# Mutating a minibinder against tRNA pseudouridine synthase B

The binder covered a surface of Actinomycetota tRNA pseudouridine synthase B where helices and loops presented arginines, lysines and histidines among small polar and hydrophobic side chains. All structures and outcomes here were computed, and none was confirmed by experiment.

The target sequence, possibly one domain of the protein: MSPKRPDADVPPSLLLVDKPAGMTSHDVVAVARRVLSVRKVGHAGTLDPMATGLLVLGVGAATRLLGHLSGSDKTYDATVRLGQSTVTDDAEGEVTATTSAAGVGEDDVRAALAAQVGALQQVPSSVSAVKVGGRRSYDRVRAGEEFELAARSVTVHRIDVHRVGRPTPELLDVDVTVACSTGTYIRAIARDVGAALGVGGHLTALRRTSSGPFSIDRARPVEDAAAALAGPGPGPGVLALADAARAVFPARELSAEEAVAVGHGQRVPATGAAGLHAALAPDGRLVALVEDAGQVARVAVGFPPR

The starting 75-residue minibinder: MKEEKRKKIKEKYKKEFEERVKEEFPDLTDKEFEELLDELLELNPDNFFVEVPTEAIFGPFYSLVKFVKEEEKNN

Predicted structure:
Amino acid sequence: MSPKRPDADVPPSLLLVDKPAGMTSHDVVAVARRVLSVRKVGHAGTLDPMATGLLVLGVGAATRLLGHLSGSDKTYDATVRLGQSTVTDDAEGEVTATTSAAGVGEDDVRAALAAQVGALQQVPSSVSAVKVGGRRSYDRVRAGEEFELAARSVTVHRIDVHRVGRPTPELLDVDVTVACSTGTYIRAIARDVGAALGVGGHLTALRRTSSGPFSIDRARPVEDAAAALAGPGPGPGVLALADAARAVFPARELSAEEAVAVGHGQRVPATGAAGLHAALAPDGRLVALVEDAGQVARVAVGFPPR
Amino acid sequence: MKEEKRKKIKEKYKKEFEERVKEEFPDLTDKEFEELLDELLELNPDNFFVEVPTEAIFGPFYSLVKFVKEEEKNN
């Protein structure tokens, strides 16, 4: 009988995955689990099934970093289609209204997009075309599940318009890059621009190109990233735990004595610096995330050695 | 996620998922069910469980149960 590979045998890492269209974020997690034969896999920030691009997975102890990653700023490439509204605010939903965009000019589009830049109160897209157990989520909402979605504070830092084109005389497609705070719904931007122009709008393409310090440039298909982690040495799409923590948090370099103390959950002297710090042993290993509490720094998250 | 919120979400998922999962995995014990539900909650960011409808959580949970049960068969 071949021994099962427990979570402790796989080096804790992040996987930088380029998600293809049609997979849910959890389909990607399931693939990583299967390739690695490890169940301790999660992700930092859901992508809709229609979306492609950067999905950050945590493996083993690195899953403890995911909450801090999910709150990071994001960058997306997207295509907004003007002239149609859909149930889901994207192309996976049924069209609910069609209003010709033939009279909408490029200057009108640019002005409507510019109005979405800055601090906003955004009503999220409430419905998605997610199938679980043979029923789509939006069917449940339409079938009588009622709830009120409150507007939420988000910041859209920038919208760059790259192309305005017409797939038909009655429709406009607008290719954009959006840089934004976490929790921003790009589908909602498409809906709201379409509403402002009086023609409706929805999202036909969405690709996440960055999340916090991580870029799509280093991402790989999930099978390749997982296989690289399973193999010898550092691999493409893999970021070791200490490197991941350094990318997210300021570093605190521990003495050998401090590394032992912190490794046992003991306090060490405060440094006076605000916020969580990646506490690193002299050999570069991540020992913990620490934070000052008065005159001491205490362990917020421990990372025991393997 | 605050422990009180996590407990309420967990109770909701137990109500929604338990019979459906045990229909396909009748050897799944109540203890195993609870442990896998706890693991689902630990493996994903807290805002995922707040922002995603309960029905959409079933797929991720089912996938985790299936992985564990297939690993048991291979041992």

Each trial mutated the parent sequence, meaning the best design up to that point, and was judged against it.

Trial 1. After E39R+F58A, the binder showed a large loss in predicted affinity. Binder E39, in helix 2, had formed a salt bridge with target R39, while F58, in helix 4, had rested against target V132. The variant could not be placed reliably. Charge repulsion and the loss of an aromatic ring were both plausible causes, but this trial could not separate them.

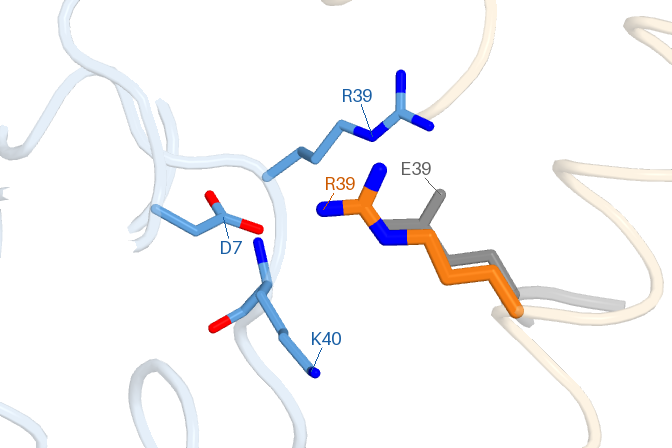
E39R laid onto the earlier pose near target D7, R39 and K40, with the old side chain gray, the new one orange and target residues blue. The close-ups each come from a single predicted structure, whose polar contacts are dashed; the discussion ignores those that don't recur across predictions.

Trial 2. The N47D variant seemed, in the prediction, to bind less strongly than the parent sequence. Binder N47, in helix 3, had only grazed target S70, yet exchanging its amide for a carboxylate left the binding arrangement uncertain. So faint a contact did not explain the loss.

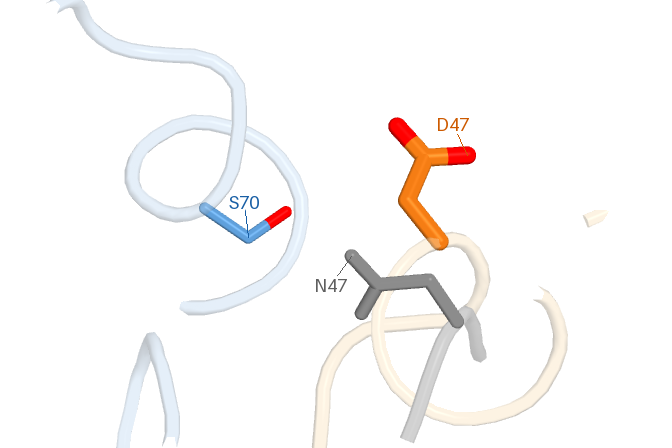
N47D beside target S70.

Trial 3. P60D was a large predicted gain for binding. The proline, in binder helix 4, had leaned on target H26, whereas the aspartate hydrogen-bonded to target H43. The binder shifted, bringing its L43 against target V41 and letting its D46 hydrogen-bond to target T46. A carboxylate can accept a hydrogen bond from histidine, as a proline side chain cannot, which probably contributed. P60D was carried forward.

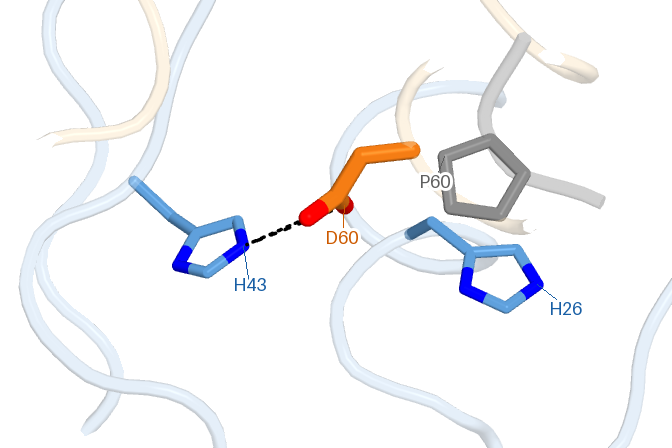
P60D with target H26 and H43.

Trial 4. Modelling placed E39W far below the parent sequence. Tryptophan could not keep the binder glutamate's salt bridge to target R39, and no dependable placement emerged. Together with the first trial, this suggested that a negative charge suited the position better than a positive charge or a bulky ring.

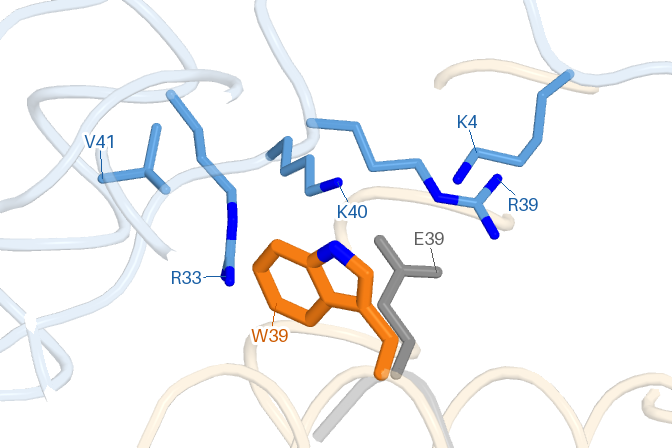
E39W laid onto the earlier pose near target K4, R33, R39, K40 and V41.

Trial 5. The takeaway for N44L was that predicted binding improved. This binder loop residue had brushed target H43 as asparagine and made no consistent contact as leucine. The binder moved, however: its F48 settled against target H43 and A44, and its N47 hydrogen-bonded to target S70, while its D46 gave up hydrogen bonds to target T46 and S70. The benefit therefore appeared to come through repositioned neighbours. N44L joined P60D in the parent sequence.

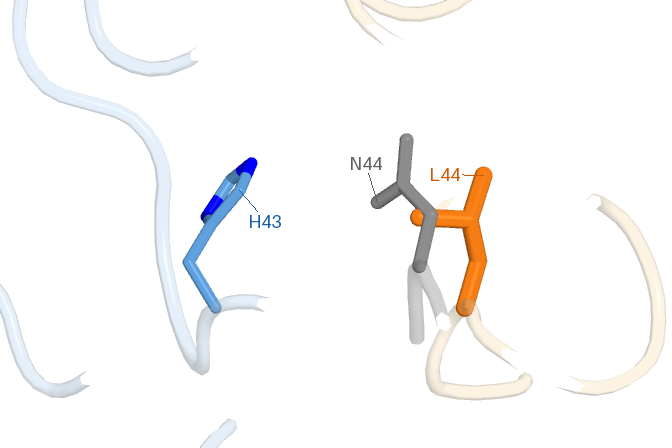
N44L beside target H43.

Trial 6. After V50Q, the binder showed about the same predicted affinity as the parent sequence. Both residues, in binder helix 3, hydrogen-bonded to target R152 through the backbone, which probably explained why the side chain mattered little. Valine was retained.

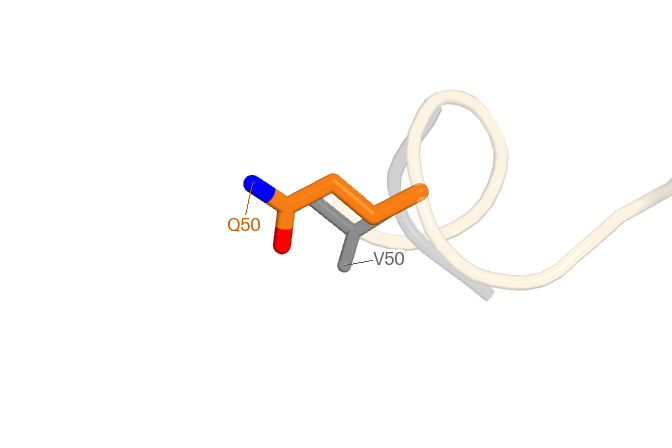
V50Q, with no target residue close enough to be drawn.

Trial 7. The V68E variant was predicted to bind less strongly than the parent sequence. Valine, in binder helix 4, had lain against target R39, and glutamate formed a salt bridge with that arginine while touching target K4. Binder E39 gained a salt bridge to target K4 and binder N75 a hydrogen bond to target R5, but binder E51 left target G183. The new polar contacts may not have repaid the lost packing, since exposed salt bridges compete with water.

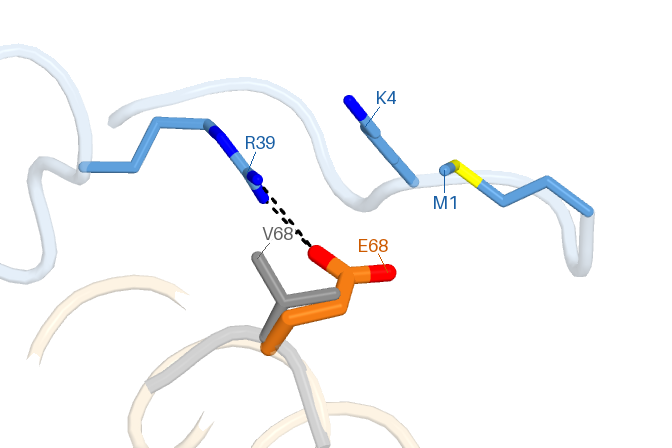
V68E with target M1, K4 and R39.

Trial 8. P45D was a large computed loss for binding. The binder's loop proline had nestled against target L66, G67 and S70, while aspartate reached only G67. Binder N47, F48 and E51 also lost contacts with target S70, A44 and G183, respectively. Proline's rigid, nonpolar ring probably both fitted this target helix and held the following binder segment in place.

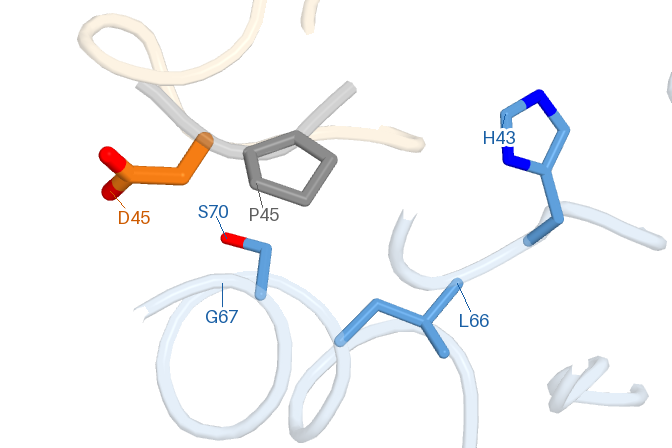
P45D with target H43, L66, G67 and S70.

Trial 9. The calculations put P53K+L64V far below the parent sequence. Binder P53, in a loop, had lightly touched target S126 and Y185, and L64, in helix 4, had pressed against target R33. The variant found no convincing position on the target. A looser loop, an added positive charge near a basic surface or valine's shorter reach could each have been responsible.

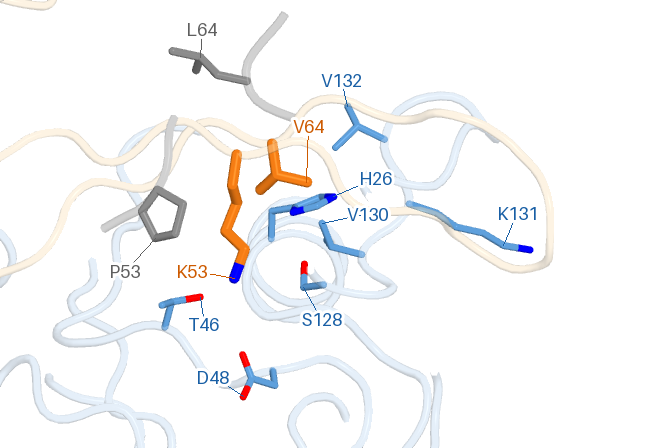
P53K+L64V laid onto the earlier pose near target H26, T46, D48, S128, V130, K131 and V132.

Trial 10. For E55W, the upshot was that predicted binding deteriorated. Glutamate, in binder helix 4, had touched target S137 and formed a salt bridge with R140, whereas tryptophan spread over target S128, V130 and S137. Binder E23 gained a salt bridge to target R135, but binder V50 lost its backbone hydrogen bond to target R152, and binder E51 its contacts with target G183 and Y185. Accommodating the ring apparently cost more than its packing returned.

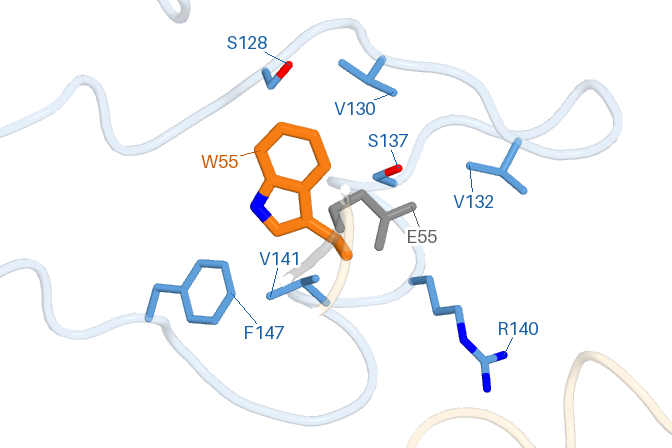
E55W among target S128, V130, V132, S137 and R140.

Trial 11. After F67S, predicted affinity fell far below that of the parent sequence. The phenylalanine, in binder helix 4, had covered target R33, V38 and R39, and with serine the complex could not be modelled with confidence. Arginine offers an aromatic ring both a hydrocarbon stem and a flat charged head, surfaces that serine was probably too small and polar to use.

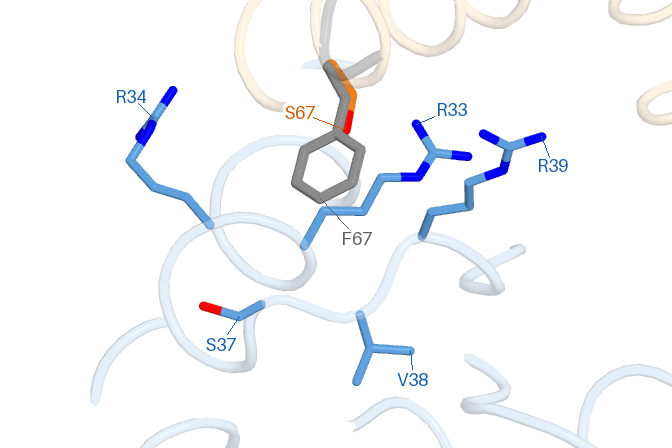
F67S laid onto the earlier pose near target R33, R34, S37, V38 and R39.

Trial 12. As modelled, the L43D+Y62L variant seemed to bind far less strongly than the parent sequence. In binder helix 2, position 43 traded packing against target K40 and T63 for a salt bridge with target R64. In helix 4, tyrosine had lain over target V132 and G133, while leucine scarcely reached G133. The binder shifted, its P45 losing target L66 and S70 and its N47 losing the hydrogen bond to S70. Reduced packing was a likely cause, though neither mutation could be blamed alone.

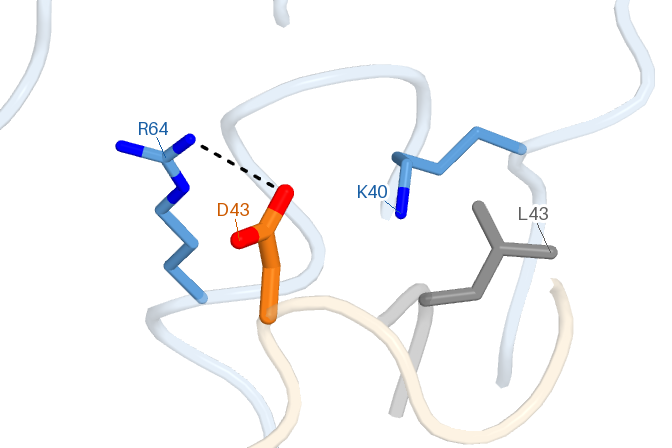
L43D near target K40 and R64, with the old binder laid onto the new pose.

Trial 13. E42D+V52G was a predicted gain for binding. Binder position 42, in helix 2, made no lasting target contact before or after, and glycine removed the loop valine's contact with target T46. Binder F48 now met T46 instead of target A44 and G45, and binder L44 came against target G42 and H43, although binder V50 lost its hydrogen bond to target R152. Glycine may have made room for this repacking, but neither mutation was tested alone. Both were carried forward.

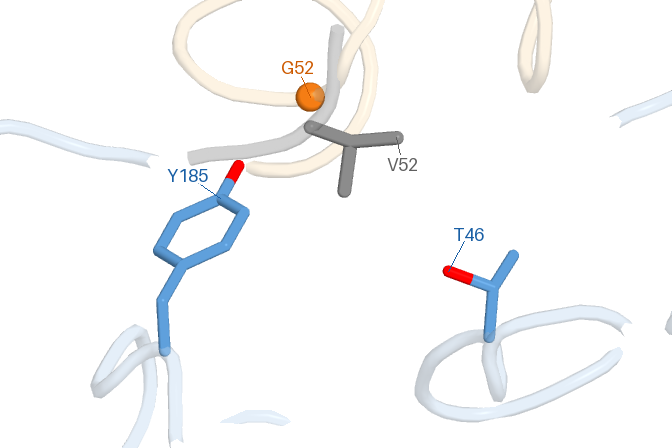
V52G with target T46 and Y185.

Trial 14. Prediction placed L44N+G52N below the parent sequence. In place of leucine's packing against target G42 and H43, binder N44 hydrogen-bonded to target S70 and the H43 backbone and touched L66. Binder N52 met target T46, which binder F48 lost, and binder E51 gained a backbone hydrogen bond to target Y185. The added hydrogen bonds perhaps failed to replace the nonpolar contacts, though each loop mutation's share remained unknown.

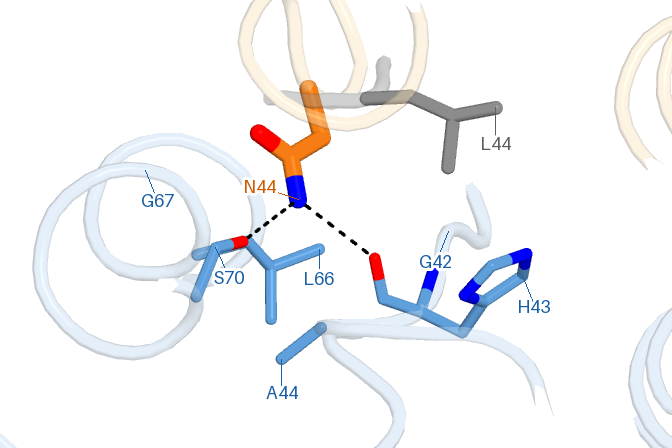
L44N among target G42, H43, A44, L66, G67 and S70.

Trial 15. The takeaway for E51Y was that predicted binding held steady. This residue in binder helix 3 kept its backbone hydrogen bond to target R152, and tyrosine added packing against that arginine without evident benefit. As at position 50, the backbone seemed to matter more than the side chain. Glutamate was retained.

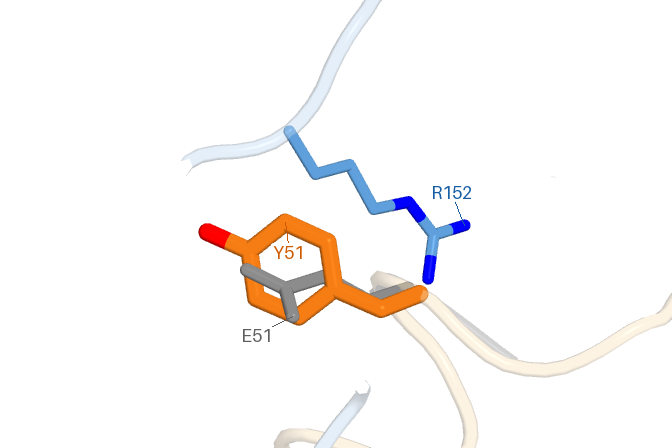
E51Y beside target R152.

The best design came from trial 13, carried E42D+N44L+V52G+P60D and was predicted to bind far better than the start, with a confidently modelled interface.

Its sequence: MKEEKRKKIKEKYKKEFEERVKEEFPDLTDKEFEELLDELLDLLPDNFFVEGPTEAIFGDFYSLVKFVKEEEKNN

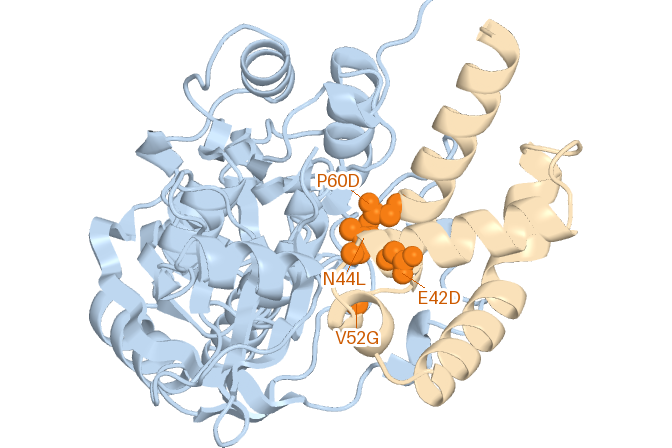
The whole final complex, with the target pale blue, the binder pale orange and the side chains that differ from the start as orange spheres.

Around target R33 and R39, the predictions favored an acidic side chain at binder position 39, an aromatic ring at 67 and valine over glutamate at 68. Around target H43, they favored a hydrogen-bonding aspartate at binder position 60 and leucine at 44, with F48 packing alongside. Near target S70, they preferred a binder proline at 45 and a neutral asparagine at 47. Evidence from paired mutations was less certain, but supported keeping binder L43, P53, F58, Y62 and L64 and combining D42 with G52. Positions 50 and 51 tolerated the replacements tried.

The predictions disfavored tryptophan at binder position 39 or 55, a small polar residue at 67, and acidic residues at 45, 47 or 68. Even on this basic surface, they favored negative charge only at particular sites, with the binder's nonpolar packing preserved around it.